# Fitting a nanobody to a Treponema Rrf2 regulator

A surface that mixes charged side chains, exposed backbone and a few leucines sets a binder two tasks at once. It has to cover the greasy parts while giving the polar groups partners in exchange for the water they lose. This was the problem posed by a patch of helix, strand and loop on an Rrf2 family transcriptional regulator from an unclassified Treponema.

Target sequence: MVSAGTKYGLRFAVELAIRWGEGPIDAASAAKKRGIPESYLRKIASALRKTGLVAADRGQAGGYRLNLPPSSISVLDIYDALETPGSVPAGKPDPVDACWESFERELRERLGGTSLEDIARSFPEGPSDWNI

Starting nanobody (VHH): QVQLVESGGGVVQAGGSLRLSCAASGSNVIINLMAWYRQAPGNVRRLVAAISEDERIKNYEDSVRGRFTISRDNAENTVSLQMNSLKPEDTAIYYCNVAYDYKDTGGSGSSWGQGTQVTVSS

Computed backbone of the complex, before any changes:
């Protein structure tokens, strides 16, 4: 299962992708538009900035933008920025852990195959003009 | 503000190799992301490759995957692009780009190099 924080983080990143090229986007506005609780915003913004995927502009409430085109950012990039690795027992491998590692490997492959642009194209107000 | 100096462009025959380099200089910044873009005549500037400070992000345009390798030296704040198996369609002006955070103010910025010409002859 993907954490709620990671799901909300993806919503935030996709909103920035939908509005790609519009300049900095107000975080509270993006959160309201995508139904992101304010309690998650600071963690999401901090994590995405640390990776260099998101920039924060100075000023009033501050605005956010992507540092790469949406087609160049995968869902896996967002997942890795926000998902906290589960506890892994130290020591010997266990067949149950190997099973979970296999599922996670398949998930990662799928997440890496989907870009923010791919998701943004599903929105009617999205960046269809950028892709014509 | 971060200043960028690109080098390594030139003319090469198809199948050849070139290595681009870009040195970033600036005080009180953390350079989160370094990238190479290219612009062929009559086209828009497009991402070629990007690399994050911890290298967890290392993304390539599909047409260069397997032929180009991006790398960075964090001690020297340089990014390099090793370009192998060059094709005439790789001919373009290549631009270095960095995204950074200011340490003292917490804001962000980005800078572009002036561009370096790469010409691949058949």

The structures and the changes in binding all came from computer prediction, and none was measured at the bench. Residues are numbered sequentially along each chain, without an antibody numbering scheme. Each mutant was built from and compared with the working design, meaning the best one up to that point.

1. Asp101Glu + Thr105Asp + Ser108Tyr changed the binder's CDR3 loop. Asp101 had formed a salt bridge with target Arg49, Thr105 had grazed target Arg58, and Ser108 had rested on target Ala55 and Ala56, hydrogen bonding to the latter's backbone. The combination was predicted to be very harmful. Glu101 kept the salt bridge and Asp105 still grazed Arg58, but Tyr108 traded the Ala56 bonds for one to target Asn67. That lost backbone pairing was a plausible cause, though the three effects could not be separated.

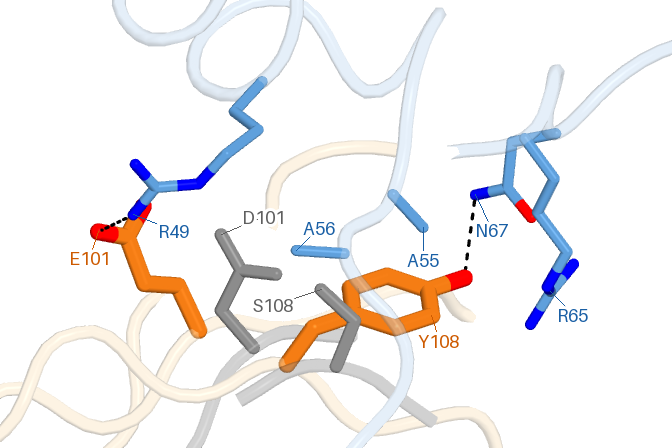
Ser108Tyr and Asp101Glu near target Arg49, Ala56 and Asn67, with old side chains in gray, new ones in orange and target residues in blue. Throughout, dashed lines are the polar contacts of just the one model drawn; the text counts only contacts that most of the models share.

2. Asn32Tyr enlarged a CDR1 residue that lay against target Gly52. The prediction marked it as harmful. The tyrosine reached target Lys50 as well as Gly52, and the binder's framework gained contacts with target Asp129 and Ile132, while binder Ile57 left target Thr51. These distant changes suggested that the ring had nudged the whole nanobody into a less favorable position.

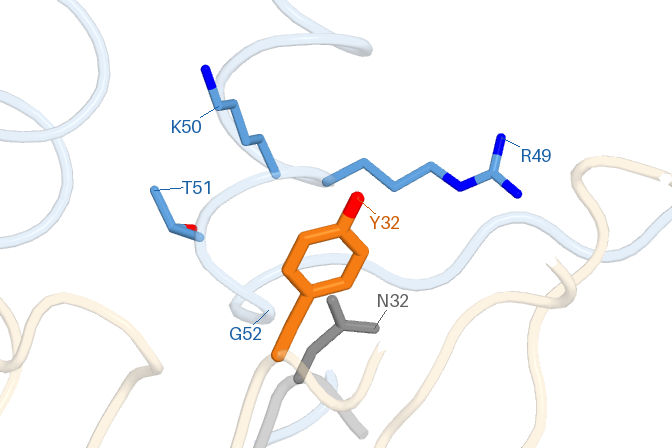
Asn32Tyr beside target Lys50, Thr51 and Gly52.

3. Asn32His + Ala50Ile + Asn59His altered CDR1 and CDR2. Asn32 had touched target Gly52, Ala50 had leaned on target Leu68, and Asn59 had hydrogen bonded to target Asp77 and the backbone of Ser72. Together they were predicted to be severely harmful. The nanobody could no longer be placed reliably, so there were no new contacts to interpret and no single replacement to blame.

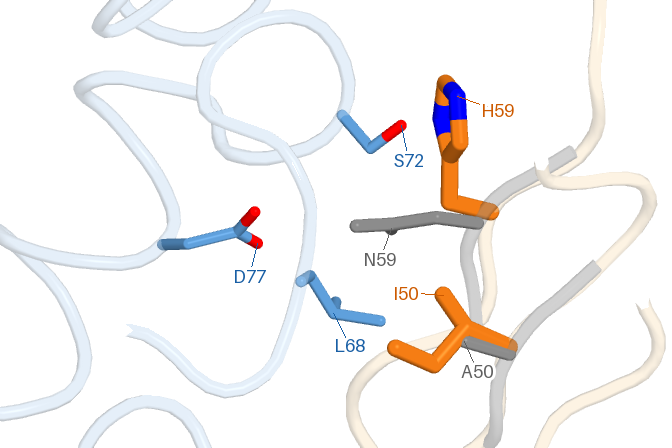
Asn59His and Ala50Ile, overlaid on the earlier design's pose, near target Leu68, Ser72 and Asp77.

4. Leu33Tyr + Gly106Ser + Ser108Asn involved the CDR1 leucine spanning target Gly52 and Leu68, the glycine whose backbone bonded to target Arg49, and the serine paired with target Ala56. This mutant came out as very harmful in the prediction. With no dependable model of the complex, it was unclear which of those contacts mattered most.

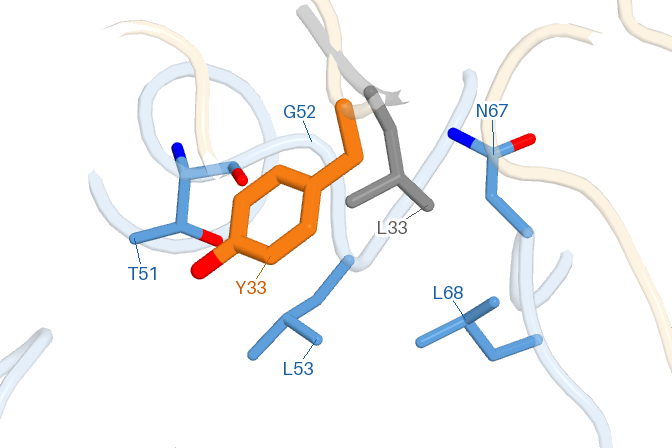
Leu33Tyr, superimposed on the earlier design's pose, near target Gly52, Leu53 and Leu68.

5. Leu33Val shortened the side chain that touched target Gly52 and Leu68. Removing just one carbon was predicted to be highly harmful, and the binding orientation became uncertain. Valine may have been too short to bridge the two target loop segments.

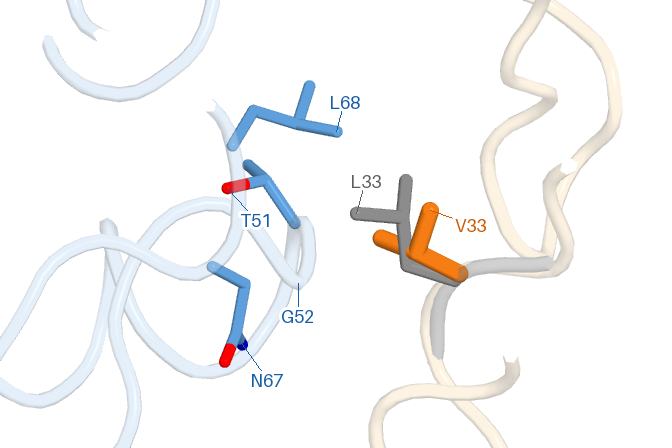
Leu33Val, placed on the earlier design's pose, beside target Gly52 and Leu68.

6. Leu33Phe put an aromatic ring at the same contact with target Gly52 and Leu68. It too was predicted to be very harmful, again without a trustworthy placement. Taken with valine, this suggested that being hydrophobic was insufficient here, and that size and shape also had to match.

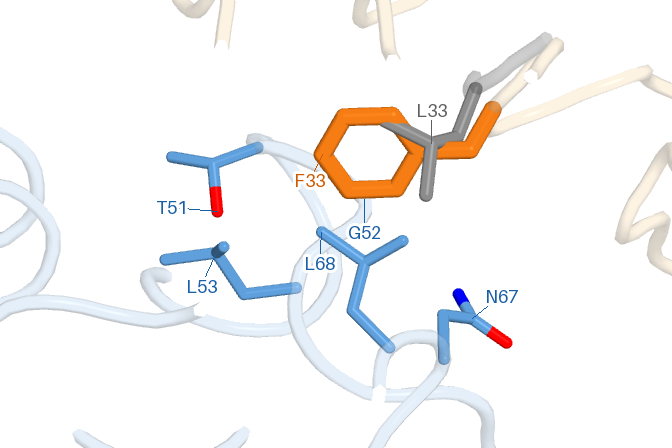
Leu33Phe near target Gly52, Leu53 and Leu68.

7. Asn32Pro + Thr105Arg + Ser108Asp replaced the neighbor of target Gly52, the light contact with target Arg58 and the partner of target Ala56. The computed effect was harmful. Pro32 only skimmed the surface, Arg105 found no stable partner, and Asp108 made a backbone hydrogen bond to target Arg65 in place of the Ala56 pairing. CDR3 appeared to shift: binder Tyr102 met target Asp57 and Arg58, Gly106 lost its bond to target Arg49, and binder Lys103 came close to that arginine. Lost bonds and repulsion between positive charges may both have contributed.

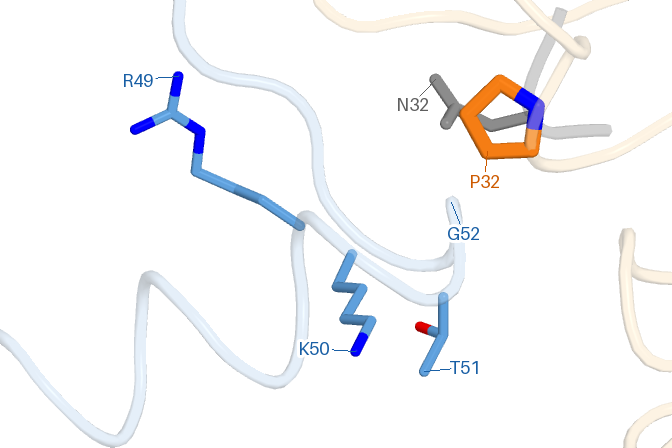
Asn32Pro alongside target Lys50, Thr51 and Gly52.

8. Leu33Gln + Arg56Leu + Asp101Val changed one residue in each CDR. Leu33 had touched target Gly52 and Leu68, Arg56 had bonded to the backbone of target Asp80, and Asp101 had paired with target Arg49. The set was predicted to be severely harmful and gave no reliable complex. Making a greasy contact polar and two charged contacts greasy probably mismatched the surface, but each replacement's share was unknown.

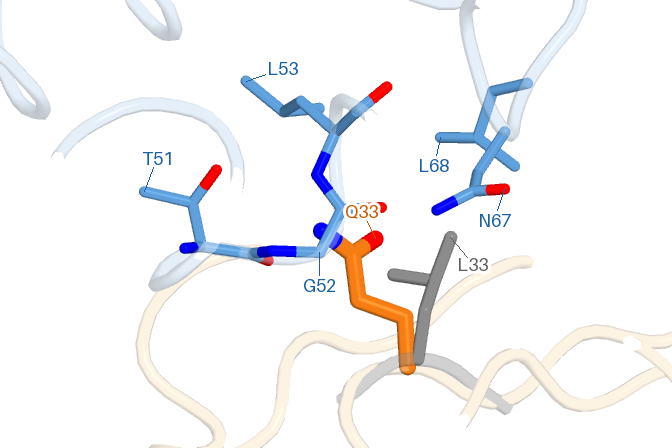
Leu33Gln, overlaid on the earlier design's pose, near target Gly52 and Leu68.

9. Asp101His, on its own, replaced the acid in the salt bridge with target Arg49. The prediction rated it very harmful. Histidine made only glancing contact with the arginine and, being mostly neutral, presumably could not supply the attraction of a carboxylate.

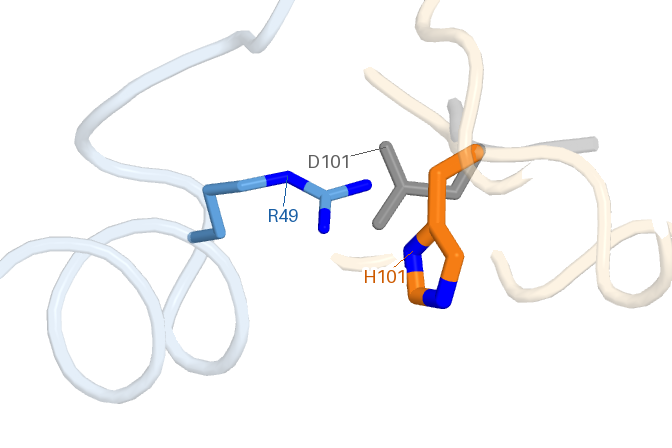
Asp101His opposite target Arg49.

10. Asp101Trp exchanged the same partner of target Arg49 for the largest aromatic side chain. It was predicted to be harmful, though less so than histidine. Tryptophan can stack against arginine, but here it hardly reached it. The missing salt bridge likely accounted for both losses, although the contacts did not explain their different sizes.

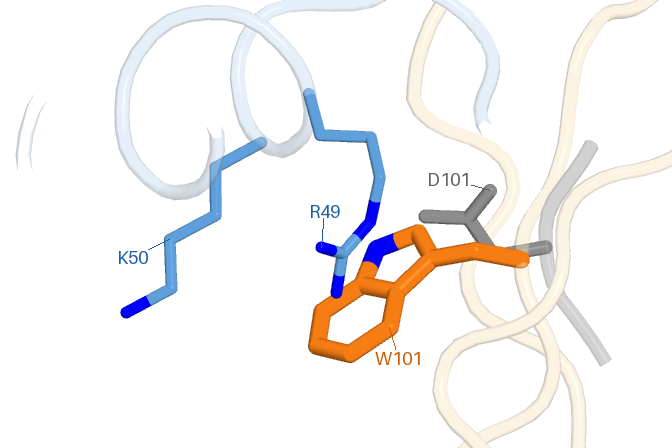
Asp101Trp near target Arg49 and Lys50.

11. Asn32Leu swapped the amide lying against target Gly52 for a hydrocarbon of similar size. This was predicted to be helpful, and the mutant became the working design. Leucine touched the same glycine and gained no new partner. It may have covered that spot more cheaply than asparagine, which must shed bound water, while avoiding the bulk of tyrosine.

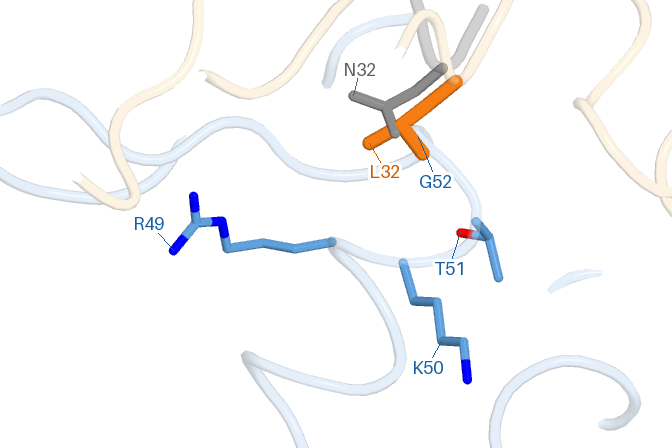
Asn32Leu beside target Lys50, Thr51 and Gly52.

12. Gly107Tyr added a side chain where CDR3 had only brushed target Arg49 and Ala56. Predicted to be helpful, it joined Leu32 in the working design. The ring lay across target Ala56, Asp57 and Arg58, while binder Ile57 lost its contact with target Thr51. The benefit probably came from covering unused surface while the neighboring backbone bonds stayed intact.

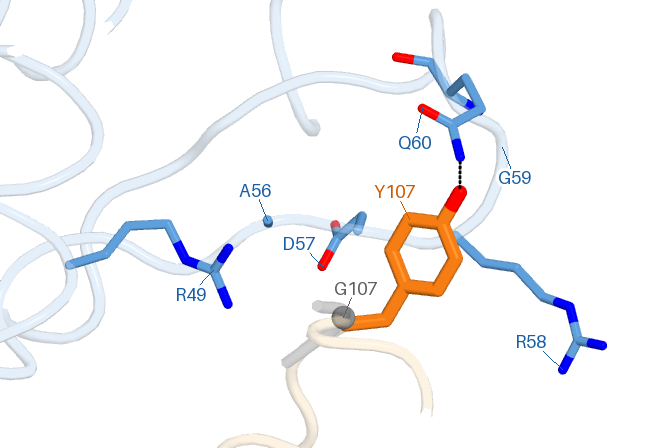
Gly107Tyr with target Arg49, Ala56, Asp57 and Arg58.

13. Ser108Tyr, now made alone, replaced the serine that sat on target Ala55 and bonded to the backbone of Ala56. The modelled effect was very harmful. Tyrosine gained hydrogen bonds to target Arg65 and Asn67 but gave up the Ala56 pairing. Binder Ala99 also came off target Asn67, and Tyr107 off target Asp57. A small side chain seemed necessary for CDR3 to lie close along the target strand, and the new bonds evidently did not compensate.

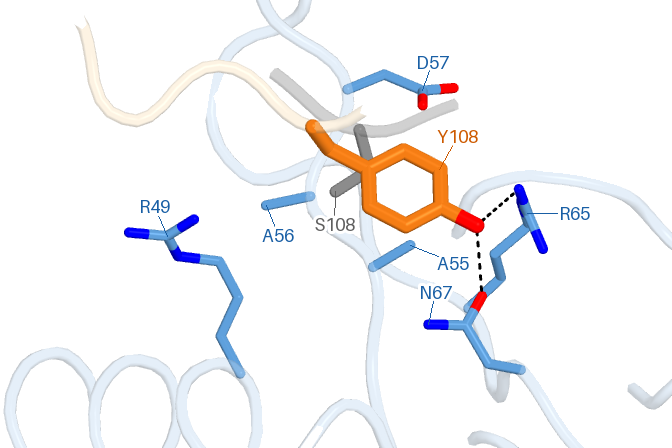
Ser108Tyr among target Ala55, Ala56, Arg65 and Asn67.

14. Leu33Ile + Ile57Tyr + Asn59Phe changed the bridge between target Gly52 and Leu68, a contact with target Leu53, and the hydrogen bonds to target Ser72 and Asp77, respectively. The trio was predicted to be helpful, and all three entered the working design. Ile33, the same size as leucine, kept both contacts. Tyr57 spread over target Leu53, Leu68, Ser72 and Asp77 and hydrogen bonded to the side chain and backbone of Ser72, while Phe59 simply rested on that serine. Tyr57 looked like the main contributor, but it was never tested alone.

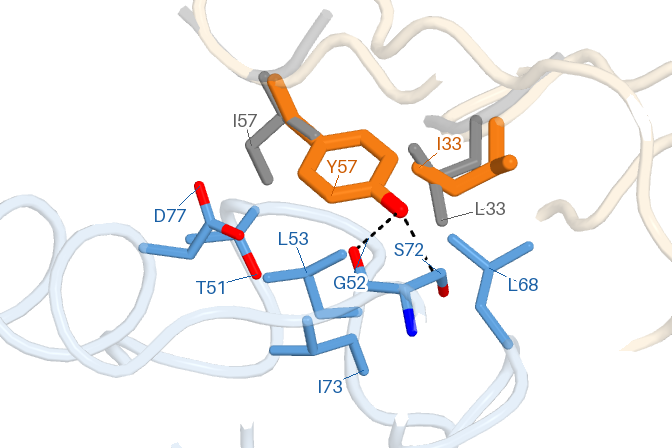
Ile57Tyr and Leu33Ile with target Gly52, Leu53, Leu68, Ser72 and Asp77.

15. Ser52Leu enlarged a binder CDR2 residue that had scarcely reached target Thr51. It was predicted to be harmful. The leucine met target Leu53, but Tyr57 lost both that contact and its bond to the Ser72 side chain. Binder Arg56 also released target Asp80, while framework Arg46 gained a salt bridge with target Asp129. The leucine may have competed for space that Tyr57 used better.

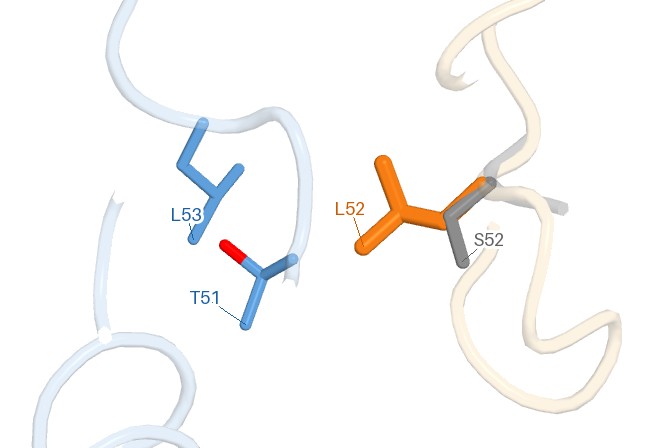
Binder replacement Ser52Leu next to target Thr51 and Leu53.

16. Phe59Ile put a branched side chain in place of the ring resting on target Ser72. The prediction found this harmful. Isoleucine still touched the serine, but Tyr57 shifted toward target Thr51 and the Asp77 backbone, losing target Leu68 and its hydrogen bonds to Ser72. The cost therefore seemed indirect, perhaps because branching close to the backbone disturbed the nearby tyrosine.

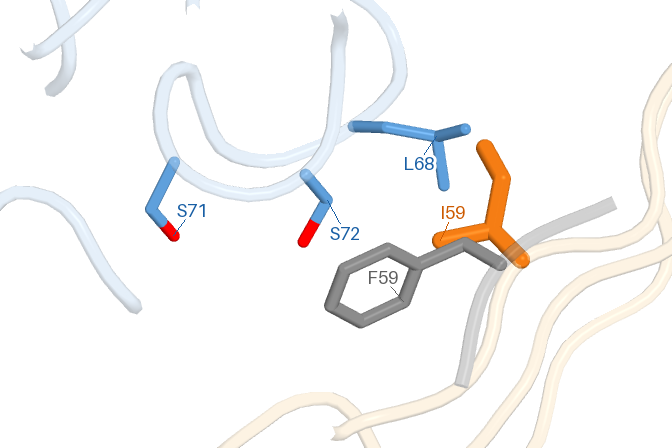
Phe59Ile near target Leu68, Ser71 and Ser72.

17. Ala99Lys introduced a long, charged side chain where CDR3 touched target Asn67. It was predicted to be harmless but brought no clear gain, so the working design kept alanine. Lysine maintained the contact, possibly with its charge left in water. Tyr57 sat less snugly on target Ser72 but retained its hydrogen bonds.

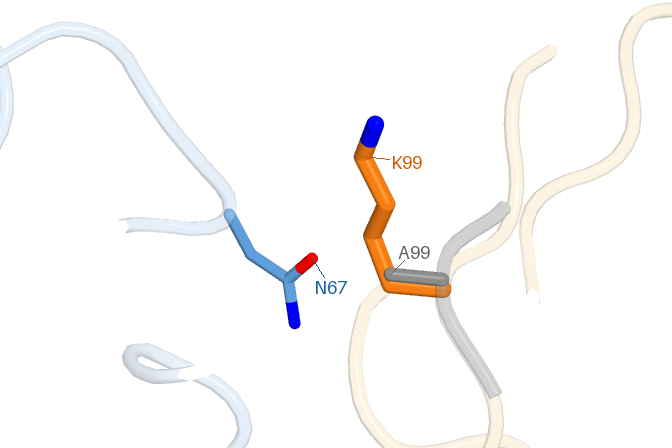
Ala99Lys beside target Asn67.

18. Phe59Ser reduced the ring on target Ser72 to a small polar group. Predicted binding was essentially unchanged, making this a harmless replacement, and phenylalanine stayed. Ser59 made only faint contact, and binder Arg56 lost its bond to target Asp80, yet Tyr57 kept its partners. Compared with isoleucine, this suggested that leaving Tyr57 undisturbed mattered more than the contact made by position 59 itself.

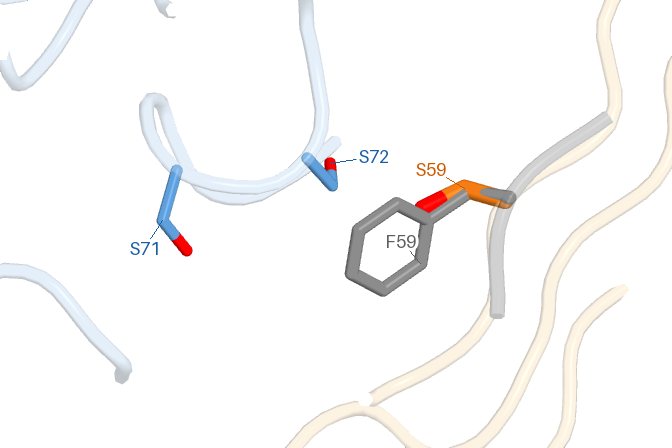
Phe59Ser near target Ser71 and Ser72.

The best design overall was mutant 14, carrying Asn32Leu + Leu33Ile + Ile57Tyr + Asn59Phe + Gly107Tyr. Its predicted binding was far better than that of the starting nanobody, and its interface was modelled with confidence.

Final sequence: QVQLVESGGGVVQAGGSLRLSCAASGSNVIILIMAWYRQAPGNVRRLVAAISEDERYKFYEDSVRGRFTISRDNAENTVSLQMNSLKPEDTAIYYCNVAYDYKDTGYSGSSWGQGTQVTVSS

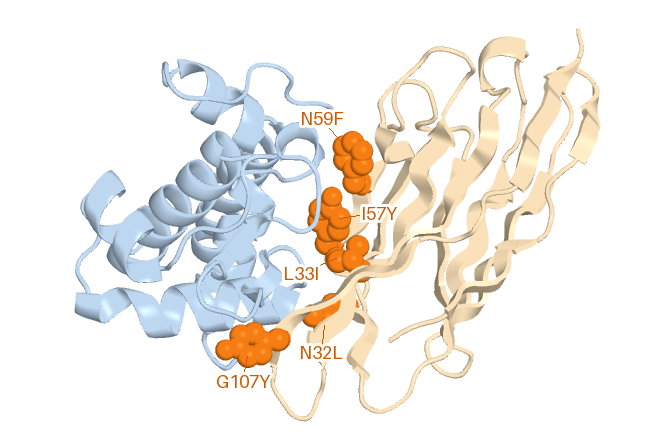
The whole final complex, with the target in pale blue, the binder in pale orange and the side chains that differ from the start as orange spheres.

For this target, the predictions favored a CDR3 held by precise polar contacts: an aspartate at binder position 101 facing target Arg49, the Gly106 backbone bonded to the same arginine, and a small serine at 108 paired with the backbone of target Ala56. Between those last two, a tyrosine at 107 usefully covered target Ala56 through Arg58.

In CDR1, they favored medium-sized aliphatic side chains over target Gly52 and Leu68, with leucine at 32 and leucine or isoleucine at 33. In CDR2, the preferred arrangement had Tyr57 lying on target Leu53 and Leu68 and hydrogen bonding to Ser72. Binder position 59 accepted phenylalanine or serine, and 99 accepted alanine or lysine.

The predictions argued against removing the charge at binder position 101, placing tyrosine at 32 or 108, shrinking or enlarging 33, and unsettling Tyr57 with leucine at 52 or isoleucine at 59. New contacts tended to be favored when the salt bridge, the backbone pairing and the hydrogen bonding to target Ser72 all survived.